An aspartate stood out on one helix of our target, a negative charge with valine, isoleucine and leucine for neighbours. The protein was 4a-hydroxytetrahydrobiopterin dehydratase from Actinomycetes, and the binder was a nanobody, numbered here sequentially along its chain. Every structure, and every gain or loss in binding, was computed rather than measured.

The target sequence was: MADELTPLTDPEIDERLKDLPGWSRAGDEITRTFSIRYHGGVALIVHVADIERLIGHHADIDLRRGSVRFGITTHDVGHKLTEADFDLARRIDGVAAAHGAV

The nanobody began as: EVQLQASGGGLVQPGGSLRLSCAASGIILSKSGLSWYRQAPGKQREVVATISTSGGTFYQDSVEGRFTISRDMAKNTVYLQMNSLKPEDTAVYFCNALGLLGGVEDYWGQGTQVTVSS

A script chose the mutations, applying each set to the best design so far, which I will call the parent sequence.

## Trial 1: G33I

We began in the binder's CDR1, where G33I replaced glycine with a branched side chain. The starting nanobody could not be placed reliably on the target, so Gly33 had no assignable partners. Computed binding went down. The mutant's placement was just as uncertain, leaving no contacts to explain why.

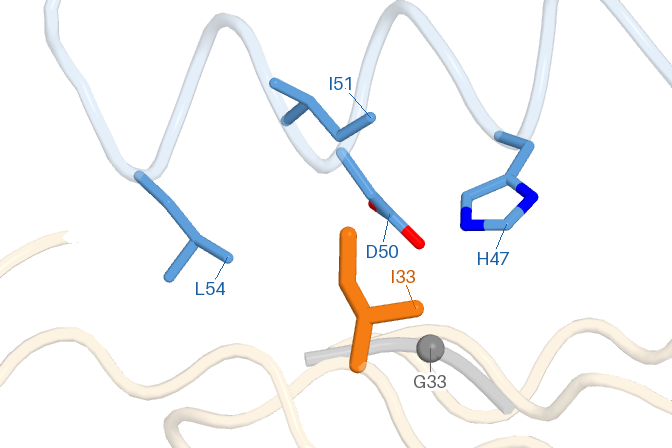
G33I is shown with the old residue in gray, the new one in orange, and target His47, Asp50, Ile51 and Leu54 in blue. Only one of the repeated predictions is pictured each time, with dashes for its possible hydrogen bonds; the text follows the consensus of the predictions, so the two can differ.

## Trial 2: T53L+V104Q

T53L+V104Q removed a hydroxyl from CDR2 and added an amide to CDR3, at positions whose partners were unknown. The pair underperformed in silico. No dependable binding mode emerged, and I could not blame either mutation alone.

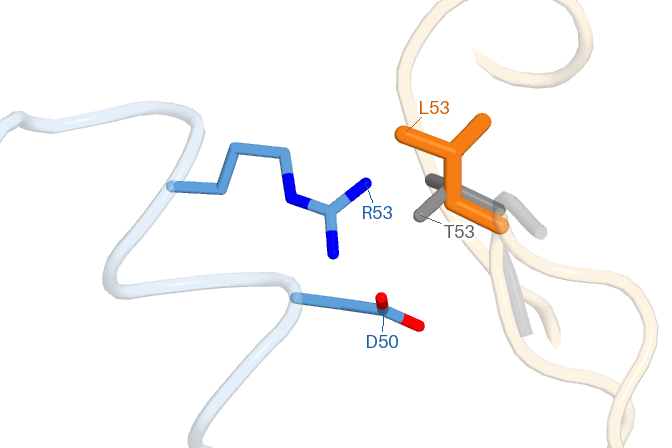
T53L appears with target Asp50 and Arg53.

## Trial 3: S35A+L98A

Next, S35A+L98A trimmed the binder's Ser35 in CDR1 and Leu98 in CDR3, neither with established contacts. Predicted affinity fell. With the complex still unresolved, the cause stayed open.

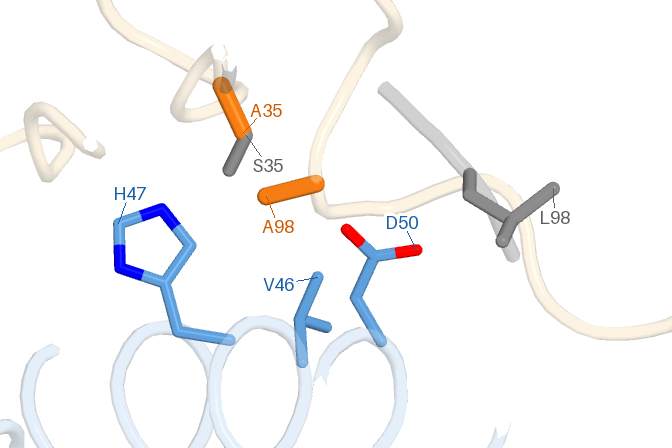
S35A+L98A is drawn with target Val46, His47 and Asp50.

## Trial 4: L98P+G103R

L98P+G103R brought a rigid ring and a positive charge into CDR3, whose contacts remained undefined. This variant was expected to be a weaker binder. Both mutations could have restricted the loop's shape, but there was no trustworthy complex to check that against.

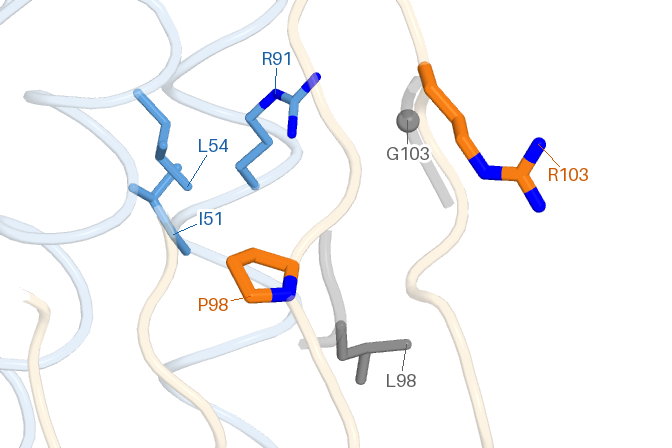
L98P+G103R is shown with target Ile51, Leu54 and Arg91.

## Trial 5: S52Q+G102S

S52Q+G102S lengthened the binder's Ser52 in CDR2 and gave Gly102 in CDR3 a small polar side chain. Neither had known partners. Computed binding dropped, and again the nanobody found no settled position that might suggest a reason.

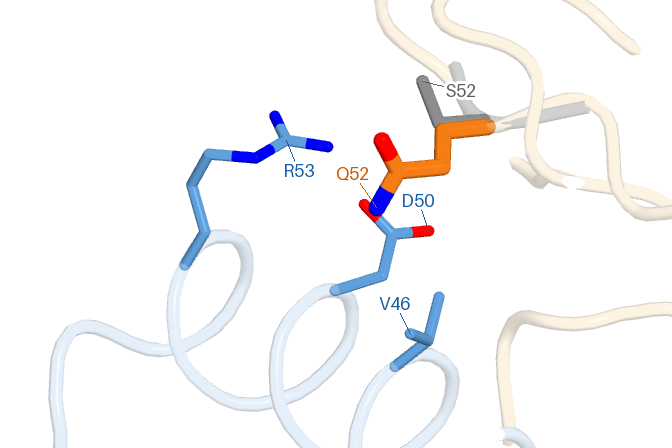
S52Q appears with target Val46, Asp50 and Arg53.

## Trial 6: G33S+G99L

Two binder glycines without assigned contacts, in CDR1 and CDR3, were replaced in G33S+G99L. The combination was expected to reduce affinity. Lost backbone freedom was one possible cause, although the placement remained too doubtful to tell.

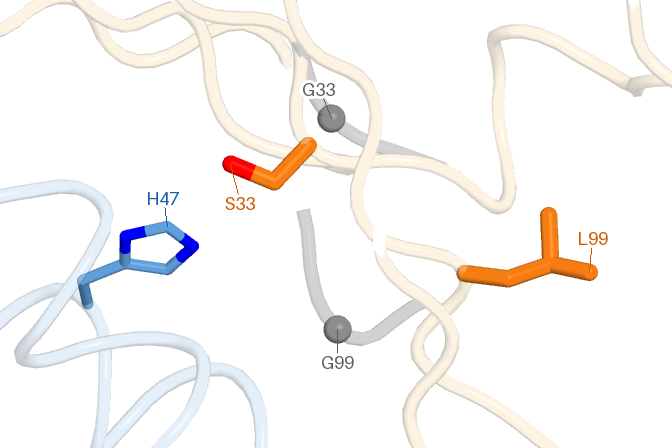
G33S+G99L is drawn with target His47.

## Trial 7: L98E+G99Y

L98E+G99Y set an acid beside an aromatic ring in CDR3, where the old residues still had no identifiable partners. Predicted affinity declined, with no reliable interface to interpret. The parent sequence was therefore still the original nanobody.

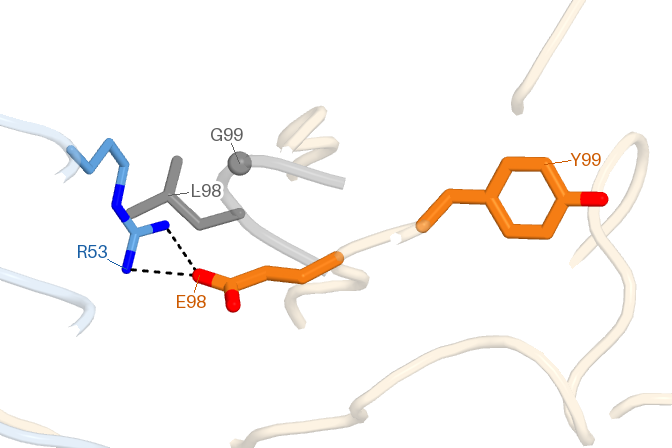
L98E+G99Y is shown with target Arg53.

## Trial 8: S52T+G102P

S52T+G102P returned to the binder's Ser52 and Gly102, both without defined contacts, adding a methyl group to one and a ring to the other. Computed binding went up sharply, and both mutations entered the parent sequence.

Now we had an interface to read. Binder Thr52 rested against target Asp50, while binder Pro102 made no consistent contact. Threonine may have improved the local fit, and proline may have organized CDR3, but their contributions could not be separated.

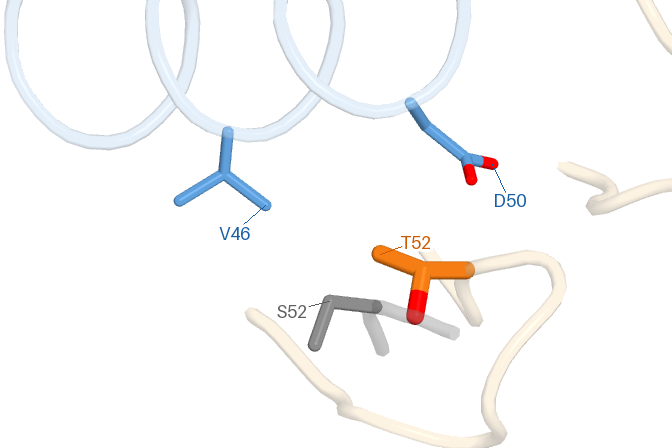
S52T appears with target Val46 and Asp50.

## Trial 9: G99D+L100G

G99D+L100G altered two CDR3 residues. Gly99 had hydrogen-bonded through its backbone to target Arg91, and Leu100 had lain against target Asp50, Ile51 and Leu54. Predicted affinity fell steeply. The nanobody lost its defined position, perhaps because the loop had both shed a hydrophobic side chain and acquired a charge where there had been only glycine.

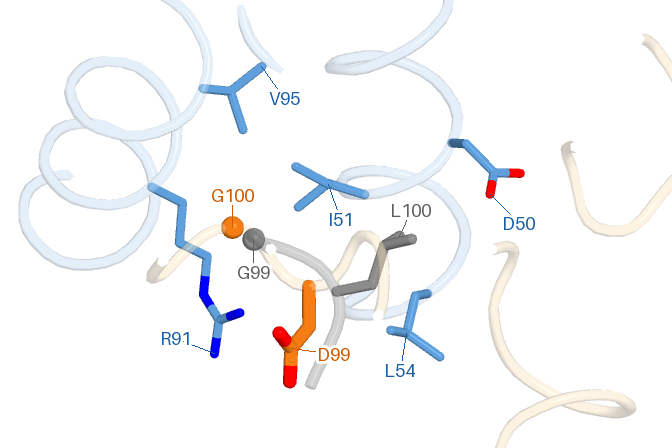
G99D+L100G is drawn with target Asp50, Ile51, Leu54, Arg91 and Val95.

## Trial 10: G99Y+L100F

G99Y+L100F put aromatic rings at the same two positions, which had engaged target Arg91 and the patch around Ile51. The variant underperformed the parent sequence in silico.

Binder Tyr99 kept the backbone bond and reached target Leu54, but binder Phe100 found no steady partner. Binder Leu98 traded target Val95 for His47 and Asp50, while CDR2 lost its Thr52 contact and Thr53 backbone bond to that aspartate. Bulk in one loop apparently disturbed the other.

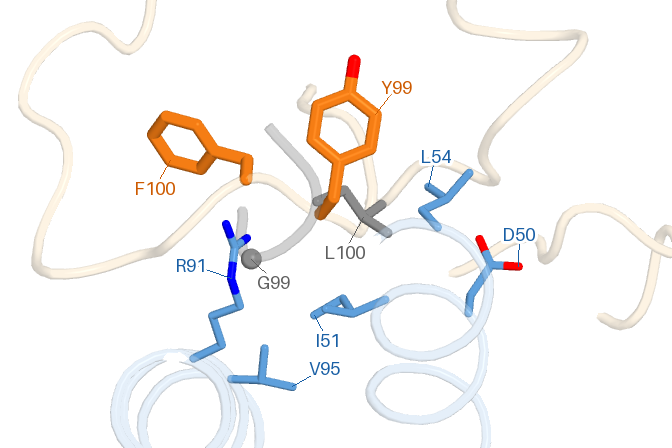
G99Y+L100F is shown with target Asp50, Ile51, Leu54, Arg91 and Val95.

## Trial 11: S54P

In CDR2, S54P replaced a serine that only grazed target Arg53. Predicted affinity rose, and the mutation was carried forward. Binder Pro54 sat against that arginine, and neighbouring Thr53 gained contact with target Leu54. Arginine's long side chain offers a packing surface, which proline probably used while also stiffening the loop.

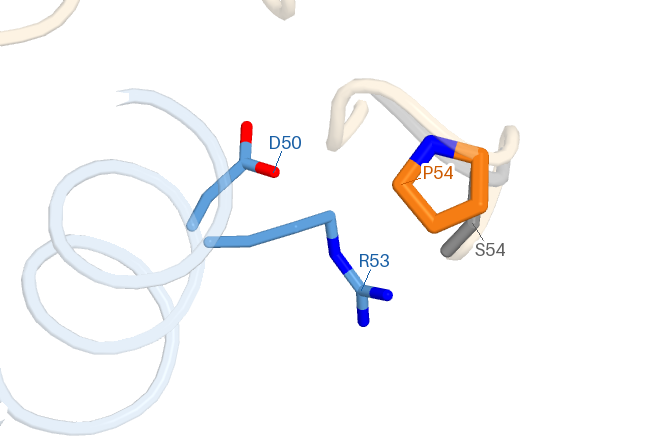
S54P appears with target Asp50 and Arg53.

## Trial 12: P54A

P54A exchanged the ring lying against target Arg53 for a methyl group. The result was expected to be a much weaker binder. Alanine scarcely reached the arginine, and binder Thr53 lost target Leu54. Since serine had behaved similarly, the position seemed to favor proline's shape or rigidity over mere smallness.

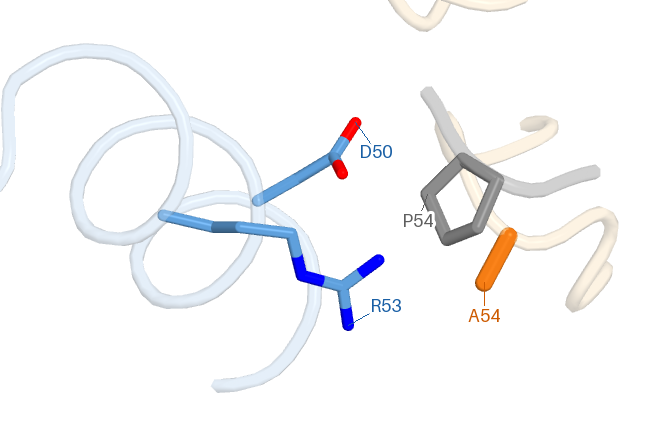
P54A is drawn with target Asp50 and Arg53.

## Trial 13: G103T+V104Q

G103T+V104Q changed two CDR3 residues that had no persistent contact with the target. Computed binding went down substantially.

Binder Thr103 and Leu101 gained backbone hydrogen bonds to target Asp87 and Arg91, respectively, and binder Gln104 brushed that arginine. However, binder Leu98 exchanged target His47 and Val95 for Ile51 and Leu54, and binder Leu100 lost target Asp50. The new bonds apparently did not repay the rearrangement, though contacts alone did not explain so large a drop.

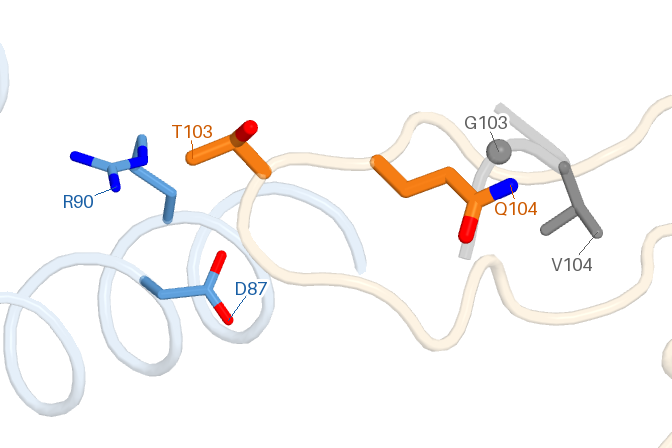
G103T+V104Q is shown with target Asp87 and Arg90.

## Trial 14: P54A+V104Q

P54A+V104Q removed the binder's proline from against target Arg53 and replaced its unengaged Val104. Predicted affinity fell a long way. The nanobody shifted, its Leu98, Leu100 and Leu101 changing contacts as in the previous trial, while its Ala54 and Gln104 only skimmed target Arg53 and Arg91. Losing proline, already costly alone, could have accounted for the result.

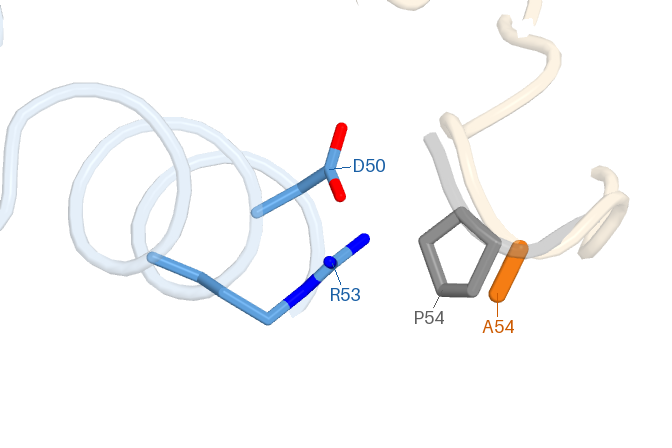
P54A appears with target Asp50 and Arg53.

## Trial 15: T53L+P54A

T53L+P54A altered adjacent CDR2 residues. Thr53 had hydrogen-bonded to target Asp50 through both backbone and side chain and touched target Leu54, while Pro54 had met target Arg53. The pair was expected to reduce affinity greatly. No reliable binding mode survived. Leucine's lack of a hydroxyl for the aspartate plausibly compounded the loss of proline.

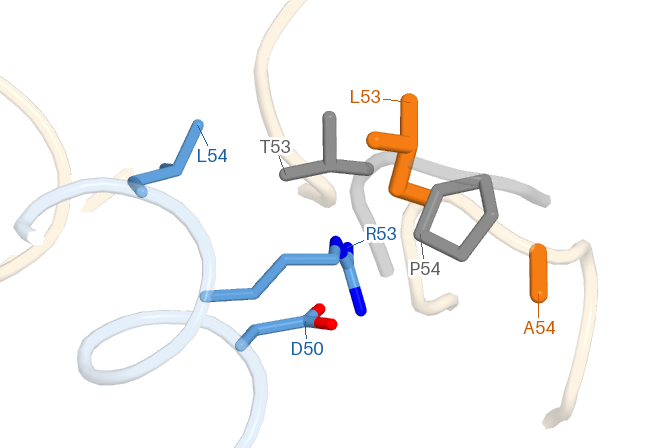
T53L+P54A is drawn with target Asp50, Arg53 and Leu54.

## Trial 16: T52V+G99N

T52V+G99N replaced the binder's Thr52, which touched target Asp50, and its Gly99, the backbone partner of target Arg91. This design underperformed by a wide margin in silico.

Both new residues kept those contacts, with valine adding target Val46 and asparagine adding target Leu54. Elsewhere, binder Thr53 turned from target Leu54 to Arg53, binder Pro54 lost that arginine, and binder Leu98 touched target His47 without its former backbone bond. Extra local packing may have come at the neighbours' expense.

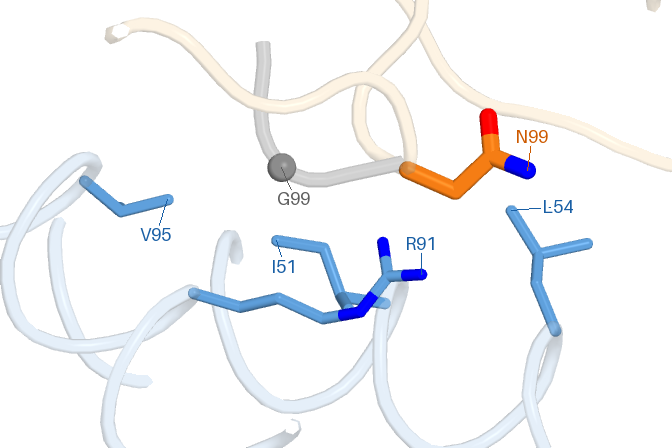
G99N is shown with target Ile51, Leu54, Arg91 and Val95.

## Trial 17: G99R

G99R changed only the binder glycine whose backbone bonded to target Arg91. Computed binding plunged, and the nanobody could no longer be placed with confidence. Charge repulsion may have contributed, but acidic and neutral replacements had also appeared in losing variants. Limited room or a need for glycine's flexibility fitted the whole series better.

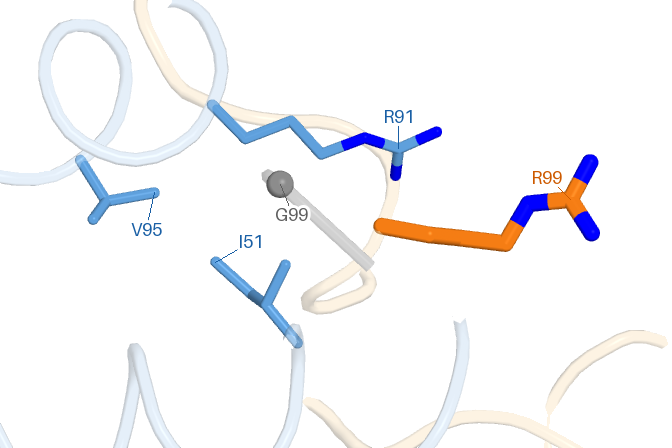
G99R appears with target Ile51, Arg91 and Val95.

## Trial 18: L100Q+V104Q

L100Q+V104Q put two glutamines in CDR3. Leu100 had covered target Asp50, Ile51 and Leu54, whereas Val104 had no regular partner. The pair was expected to enhance affinity and joined the parent sequence.

Binder Gln100 only grazed target Leu54, but binder Leu98 took over all three vacated contacts, giving up target His47 and Val95. Binder Gln104 formed a backbone hydrogen bond to target Arg91. Because V104Q had also appeared in three losing variants and neither mutation was tried alone, I could infer only that this combination suited a repacked loop.

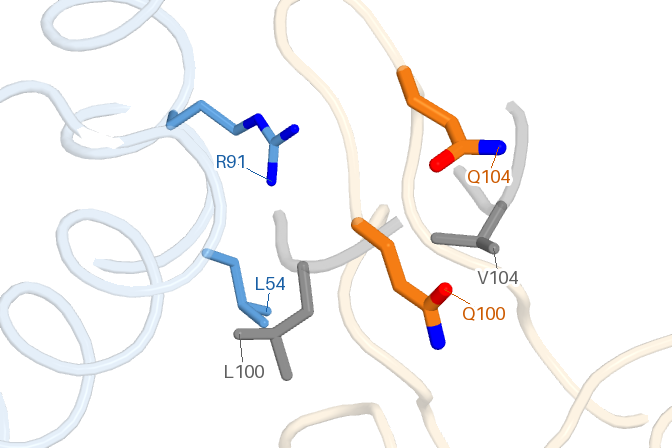
L100Q+V104Q is drawn with target Leu54 and Arg91.

## What the predictions favored

The best design overall carried S52T+S54P+L100Q+G102P+V104Q and was expected to be a far stronger binder than the start.

Its sequence was: EVQLQASGGGLVQPGGSLRLSCAASGIILSKSGLSWYRQAPGKQREVVATITTPGGTFYQDSVEGRFTISRDMAKNTVYLQMNSLKPEDTAVYFCNALGQLPGQEDYWGQGTQVTVSS

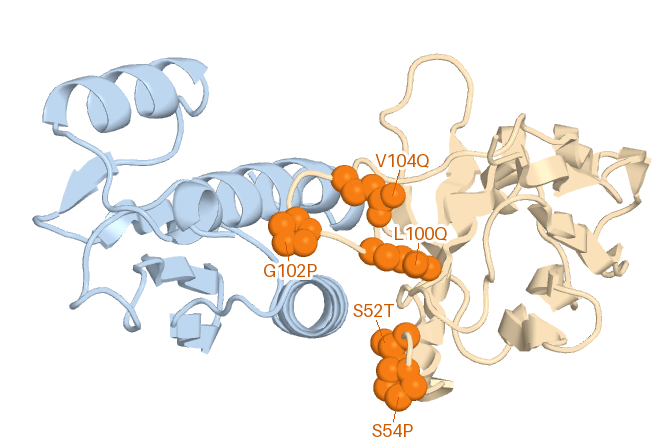
The final complex is shown with the target in pale blue, the binder in pale orange, and side chains that differ from the start as orange spheres.

So what did this target want? Around its Asp50 and Arg53, the predictions favored a compact CDR2, with Thr52 for packing, Thr53 offering a hydroxyl and backbone to the acid, and Pro54 against the arginine. That proline had the clearest support from single mutations.

In CDR3, they favored a leucine on target Ile51 and Leu54, ultimately Leu98, with glycine kept at 99 and glutamines paired at 100 and 104. Binder Pro102 ended up against target Glu4 and Ile55. The hydrogen bonds here used the backbone, linking binder Gly99, Leu101 and Gln104 to target Arg91, and binder Gly103 to target Asp87.

Other modelled contacts were never tested by mutation. Binder Phe58 covered target Val42, Ala43 and Val46. In the framework, Tyr37, Gln44 and Val47 met the target's Ala97 to His99 stretch, and Asp61 formed a salt bridge with target Arg37.

The predictions argued against replacing binder Gly99 or Pro54 and, less directly, against leucine at 53 or larger residues at 103. They also cautioned against judging a mutation by its own new contacts, since several variants gained locally while the design as a whole lost predicted affinity.